Fitting a helical minibinder to a bacterial DUF2505 protein

A phenylalanine sits on a loop of this bacterial DUF2505 family protein, with a methionine and two valines beside it. That greasy loop and two nearby helical stretches make up a largely hydrophobic site, with a few charged residues among the nonpolar ones. The binder designed against it was an 81-residue minibinder with three helices.

Target sequence: MAQIRVRHEMECSEDTYWNKCVFNDEYNRKLYLEKLGFPRYNQIEMKDLGTSVTRKVDIDPPVAGLPGPVKKVIGDKLSYLEEGTFDKASKRYSFKVTPSTMADKTTVKGVLYTEALGENRCARIVEVEITVKVFMVGSLVEDKISGDLRSSYDAAAQFTNEFVKTH

Starting binder sequence: DDDDDDEKSEKFRKIASALLSEFSKLIKKVDKDSEEIKELIKIIKEILKELKKLPANDKNYFNYLIAVAFLISKLKSLAKQ

Co-folded model of the target and the binder:
Amino acid sequence: MAQIRVRHEMECSEDTYWNKCVFNDEYNRKLYLEKLGFPRYNQIEMKDLGTSVTRKVDIDPPVAGLPGPVKKVIGDKLSYLEEGTFDKASKRYSFKVTPSTMADKTTVKGVLYTEALGENRCARIVEVEITVKVFMVGSLVEDKISGDLRSSYDAAAQFTNEFVKTH
Amino acid sequence: DDDDDDEKSEKFRKIASALLSEFSKLIKKVDKDSEEIKELIKIIKEILKELKKLPANDKNYFNYLIAVAFLISKLKSLAKQ
């Protein structure tokens, strides 16, 4: 099991971050498709249940030209399903990620939350647990996922601050 | 940069060597007449051959390593049947 915790400061209020970024379709499409270079971002559903918001997203990260034998194991289309619940009162978004391959070997769960830092500034904190139960390489895959997540959250923070200046 | 690459490369090669050793043991225990097992053995051998040719810092080395580890895990499960 690997665990990561990242903290970034956003140049916007908590409400702006949640409403105009996290749950905003334009923000997410630009973040994934343009900033991160993912081939596909598909929001399956999003529901406002009053005190909470739930979301399901199907995402295709970049797939470099994988050799044929590797494709048979990893898949010729790598994707993952994110399922999350945002609690409006606590401003906490709890999520899990299910990959298209090795799903029975992989658990990725996390929480994303904010703290106010003044009128037009907030902290965004993300905590993720990664467990990969693959013979001899589980911790290696966990470390790879951890590094990729850290890089993605760093890029997302940079993108957020660019996005809020122009939107 | 370079130090991280060397340490990562050595770790990858140790894992590849251990996987080859495990595969060698499993091949003695499996039903080689099974079409499923024949196909797994074929793909495992193909990936191990590529790992032998590639430098451990090759961009595809990690992907080959993870794939072969998963297949060897499947073969290990079938060897218990």

All the structures here were predicted, and every verdict on binding was computed from their interfaces rather than measured.

In the starting model, the binder's first helix laid F12, A18, L19 and E22 along the target's F135, M136 and L140. Its second helix met the target's P69 and K72 through I43, E46 and I47. The third helix had the broadest footprint, with F62, Y64, I66, A67, A69, F70 and L71 spread across the target's P67, V70, V73, M102, V134, V137, L140, V141 and K144. A script chose the changes, and each mutant was built on the running best and compared with it.

L65Y+A69Q was predicted to be severely damaging. On the binder's third helix, L65 had only grazed the target's L140, while A69 had rested against V137. The mutant could not be placed on the target with confidence, so it offered no new contacts to inspect. A long, polar glutamine may have been hard to fit where a methyl group met a valine, though the larger tyrosine could also have been responsible.

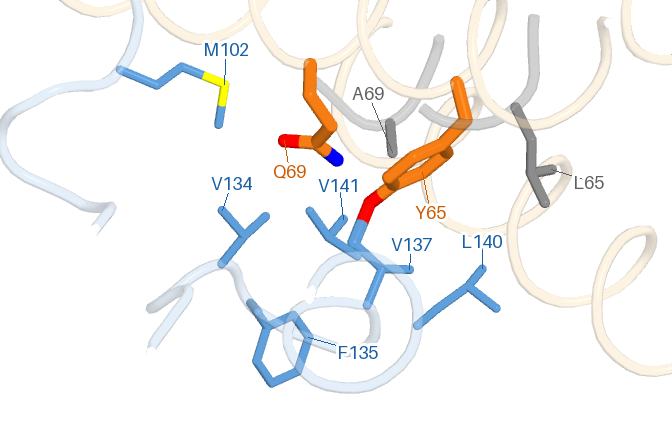
L65Y+A69Q near the target's F135, V137 and L140, with old side chains in gray, new ones in orange and target residues in blue. Only one of the repeated predictions is pictured each time, with dashes for its possible hydrogen bonds; the discussion ignores those that don't recur across predictions.

I15F+A67F was expected to reduce affinity sharply. The binder's I15, on the first helix, had lightly touched the target's M136, V137 and L140, and A67, on the third, had sat against the target's V70 and V73. Again no reliable pose emerged. An alanine already in contact with the target often has little space for a phenyl ring, so crowding was a plausible cause, but either phenylalanine might have produced it.

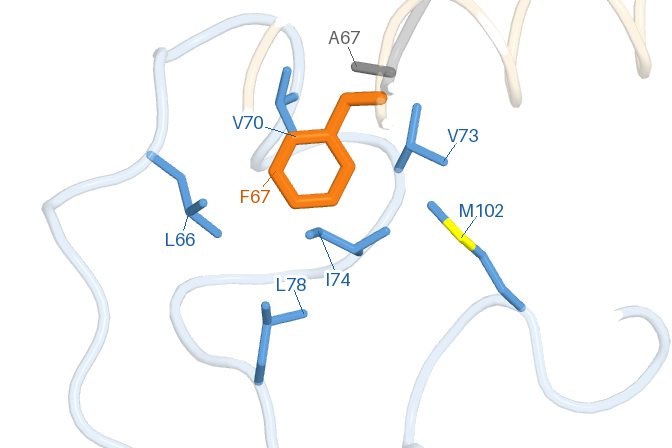
A67F with the target's V70, V73 and I74.

K59Y was predicted to be tolerated, with no real gain or loss. This binder loop position made no consistent contact with the target as either lysine or tyrosine, and the aromatic ring apparently had nothing to settle against. The change was not kept.

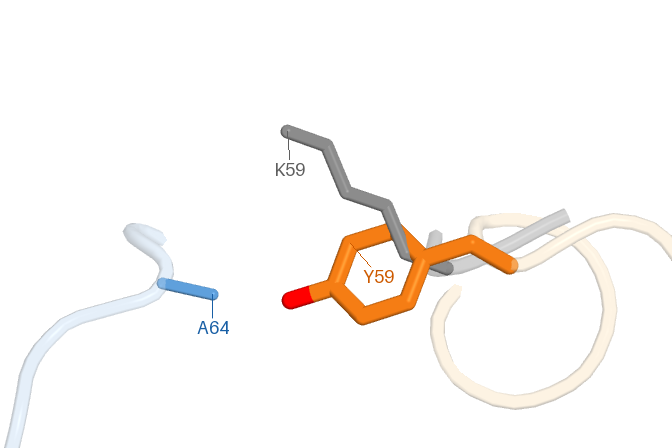
K59Y and the target's A64.

E39Y+A69L was expected to be a much weaker binder. The binder's E39, on the second helix, had no lasting target contact, whereas A69 had lain against the target's V137, and the mutant's placement was too uncertain to read. Leucine is chemically a good partner for valine, so its failure alongside glutamine's suggested that size was the problem at binder position 69. Both had come with a second change, however, which left that an inference.

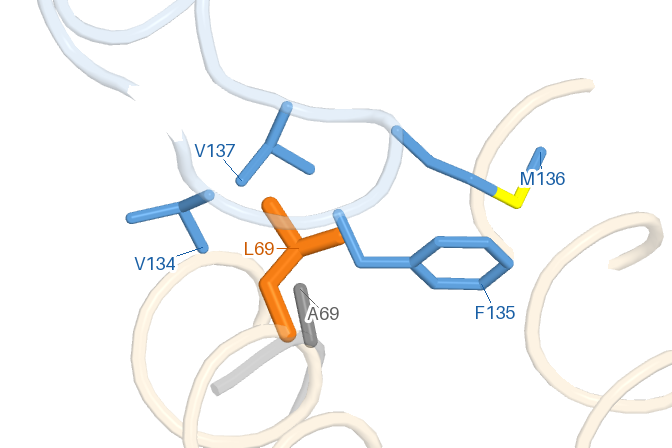
A69L, laid onto the earlier design's pose, with the target's V134, F135, M136 and V137.

I43K+I66N was expected to hurt. The binder's I43 had leaned on the target's K72, and the lysine replacing it lost that contact, perhaps because like charges repel. On the third helix, I66 had packed against the target's V137 and V141, but asparagine only brushed those valines and M102. An amide is a poor substitute for a hydrocarbon in such surroundings. The binder's S73 gained a hydrogen bond to the backbone of the target's F135, which evidently did not make up the difference.

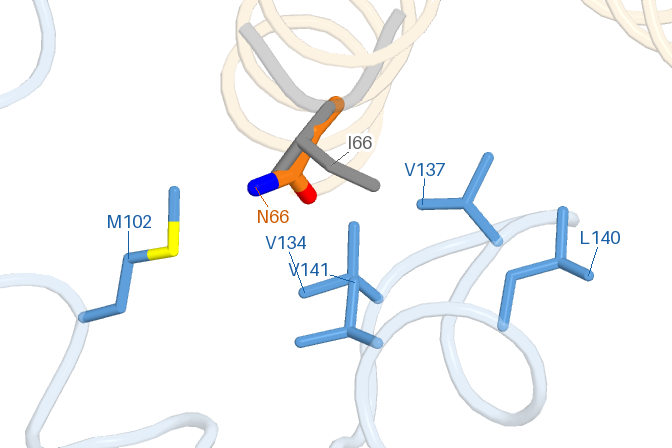
I66N among the target's M102, V137 and V141.

L19I+E46F was predicted to leave affinity about where it was. The binder's L19 had covered the target's F135 and M136, while isoleucine barely reached F135. At binder position 46, glutamate had touched the target's P69 and phenylalanine found no steady partner. The binder's I47 also slipped off P69, and A67 off the target's V73. The contacts did not explain why these losses cost so little, and the starting design remained the running best.

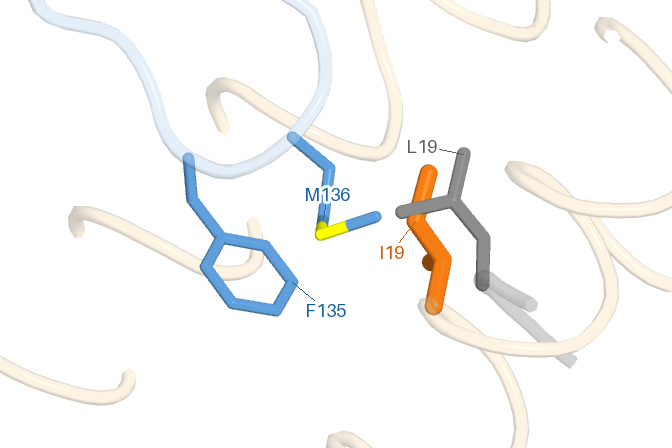
L19I beside the target's F135 and M136.

E22K+N63Q was expected neither to help nor to hurt. Lysine at binder position 22 lay against the target's F135 as glutamate had, suggesting that the ring met the aliphatic stem of either side chain with little regard for charge. On the third helix, N63 had skimmed the target's L66 and V70, and the longer glutamine made firmer contact with L66. Neither change was carried forward.

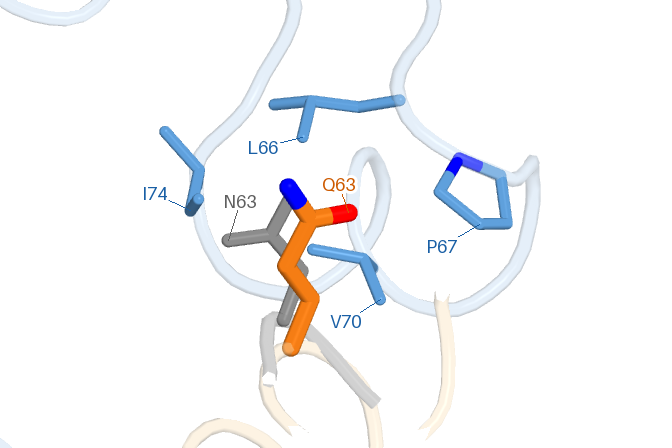
N63Q near the target's L66 and V70.

F62V+F70V was predicted to be tolerated, coming out roughly level with the running best. Valine at binder position 62 kept the target's L140 but lost K144. At binder position 70, valine kept M102 but gave up the target's V73 and V134. Elsewhere, the binder's I47 lost P69 and I66 lost V137. Both sites stayed hydrophobic, which may have sufficed, although the thinner contacts alone would have suggested a drop. The phenylalanines stayed.

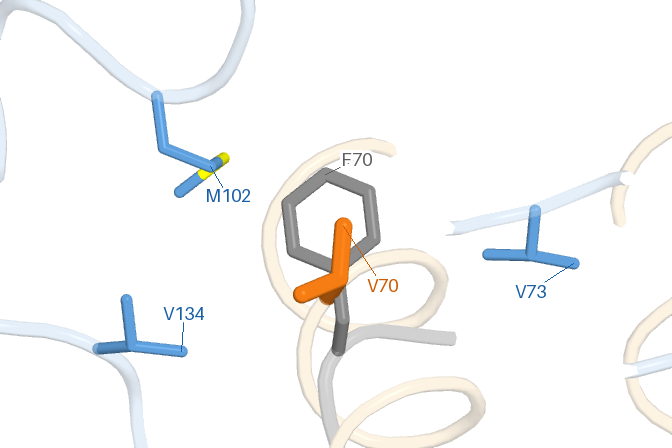
F70V with the target's V73, M102 and V134.

A18W+L19R was predicted to be highly damaging. These neighbors on the binder's first helix had both touched the target's M136, and L19 had also met F135. No dependable complex was obtained. The pair put a very large ring and a positive charge against a greasy loop, so crowding, the cost of burying a charge, or both could have been to blame.

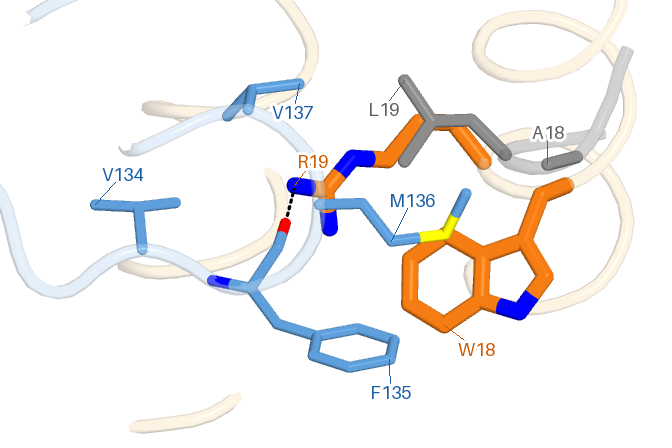
A18W+L19R against the target's F135 and M136.

A69G was expected to enhance affinity. Without its methyl group, binder position 69 only lightly touched the target's V134, F135 and V137, but its neighbors gained. The binder's I66 reached the target's L140, K76 packed against F135, and S73 formed a hydrogen bond to the F135 backbone. Glycine usually costs a helix some stability, yet here it probably let the helix nestle closer to the target loop. That reading also fitted the poor results with glutamine and leucine. This mutant became the running best.

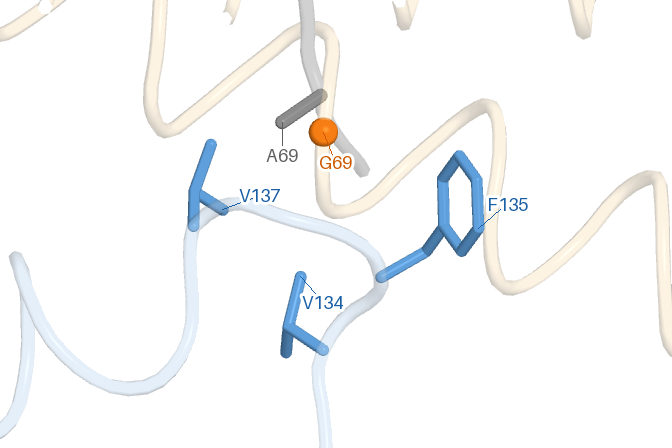
A69G facing the target's V134, F135 and V137.

F70Y+L71I was predicted to be advantageous. In the running best, the binder's F70 had packed against the target's V73 and M102. Tyrosine kept both, added K105 and V134, and made a hydrogen bond to D104. Its ring and hydroxyl seemed well suited to a spot where nonpolar surface met charged residues. Isoleucine at binder position 71 touched the target's V73 just as leucine had. Elsewhere, the binder's I43 picked up K72 and I66 picked up M102, while I15 lost M136, Y64 lost P69 and I66 lost L140. The tyrosine offered the more obvious explanation, but it was not tested alone, and both changes were carried forward.

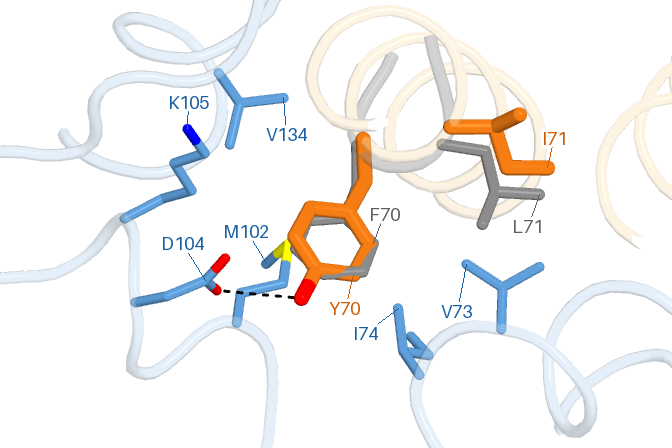
F70Y+L71I with the target's V73, M102, D104 and K105.

L19P+I66H was expected to hurt badly. Proline at binder position 19 kept the target's F135 but lost M136, and the binder's F12 and I15 both came off L140, as might happen if proline distorted the first helix. Histidine at binder position 66 kept M102 and V141 but traded V137 for V134, placing a polar ring among nonpolar side chains. The binder's A67 also lost the target's V70. There were gains, including a backbone hydrogen bond from the binder's G69 to F135, and packing by Y70 and a salt bridge from K74 at the target's D104. They apparently could not offset the disturbed hydrophobic contacts.

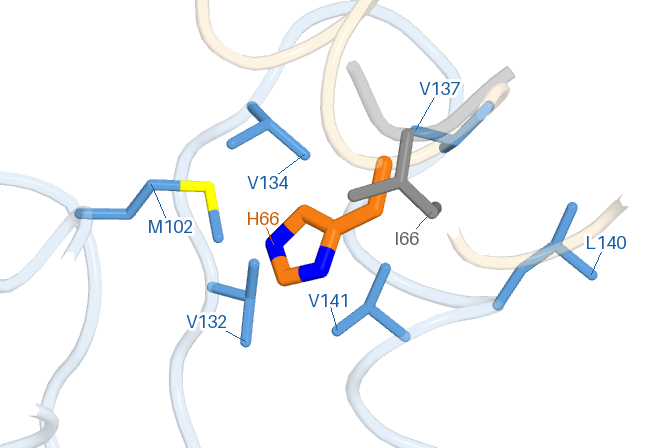
I66H among the target's M102, V134, V137 and V141.

I43P+N60Q was predicted to make little difference. Proline at binder position 43 still touched the target's K72 and V73, which lysine there had not managed. Glutamine at the start of the third helix kept asparagine's contact with the target's P67 and added a hydrogen bond to the G65 backbone. The binder's F62 exchanged K144 for V141 and Y70 gained packing on I74 and D104, but I15 lost L140 and E46 lost its salt bridge to K72. Gains and losses may simply have canceled, and the running best stood.

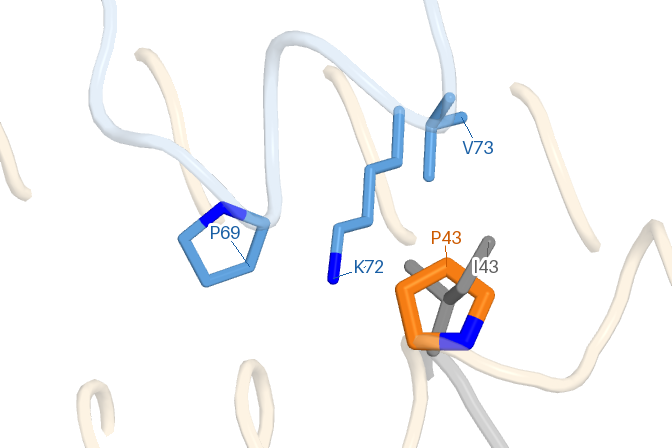
I43P beside the target's P69, K72 and V73.

N63W+S73T was expected to be a stronger binder. The binder's N63 had by now been packing against the target's L66 and V70, and tryptophan kept both while extending to L78 and K144. The broad indole apparently covered nonpolar surface that asparagine and glutamine could not. Threonine at binder position 73 preserved serine's hydrogen bond to the F135 backbone and added contact with the target's K105, which the binder's Y70 gave up. Either change could have contributed, and the pair entered the running best.

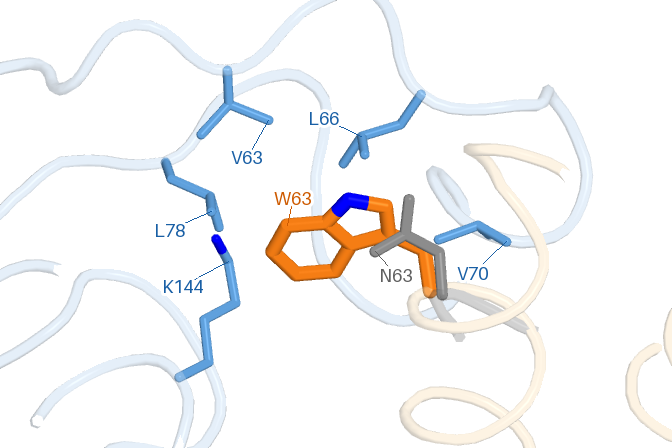
N63W with the target's L66, V70, L78 and K144.

E46V+T73F was expected to reduce affinity. Valine at binder position 46 still touched the target's P69 but could not form glutamate's salt bridge with K72. Phenylalanine at binder position 73 still met K105 but, having no hydroxyl, lost the hydrogen bond to the F135 backbone. The binder's Y70 also lost V134 and its hydrogen bond to D104, and I66 lost M102. Since earlier mutants had replaced E46 or lost its salt bridge with little effect, the bulky ring was the likelier culprit, though this was not isolated.

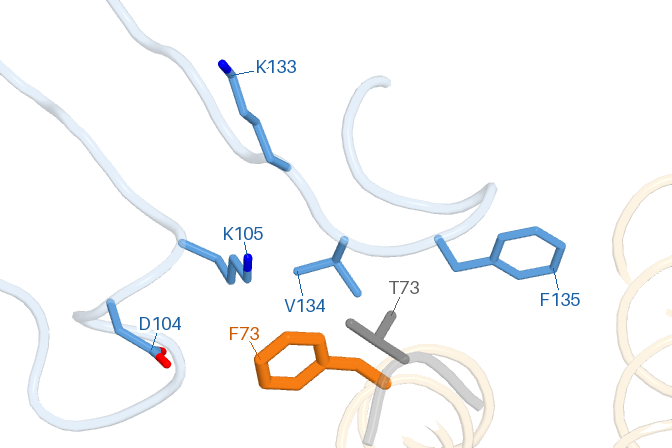
T73F near the target's D104, K105 and F135.

The best design overall was therefore the one carrying N63W+A69G+F70Y+L71I+S73T, all on the third helix. It had a confidently modelled interface and was predicted to bind far better than the start.

Final binder sequence: DDDDDDEKSEKFRKIASALLSEFSKLIKKVDKDSEEIKELIKIIKEILKELKKLPANDKNYFWYLIAVGYIITKLKSLAKQ

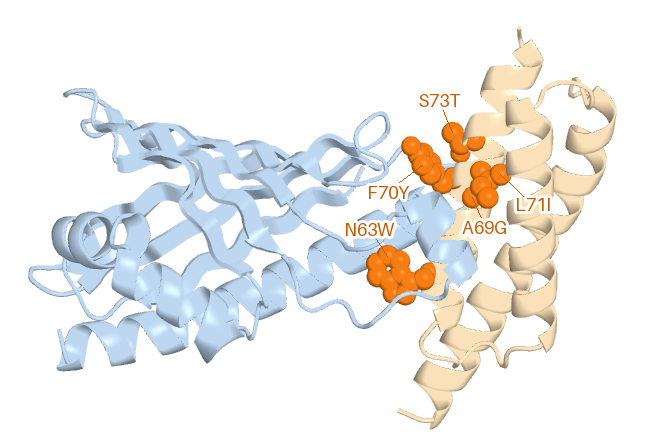
The whole final complex, with the target in pale blue, the binder in pale orange and side chains that differ from the start as orange spheres.

For this target, the predictions favored a closely fitting third helix as the heart of the interface. Glycine at binder position 69, facing the F135 loop, was the only improvement shown by a change on its own. The favored designs kept a hydrophobic I66 against the target's M102, V137 and V141, and a small A67 against its V70 and V73. As parts of successful pairs, they gained tryptophan at position 63 to reach the target's L66 and L78, tyrosine at 70 to bond with D104, and threonine at 73, whose small hydroxyl-bearing side chain suited the F135 backbone. On the first helix, they kept A18 and an aliphatic residue at 19 over the target's F135 and M136.

Binder positions 22, 46, 59 and 62 appeared more forgiving. The predictions argued against bulk at 18, 67, 69 and 73, polar side chains at 66, arginine or proline at 19, and lysine at 43, although each of these warnings came from a mutant with two changes.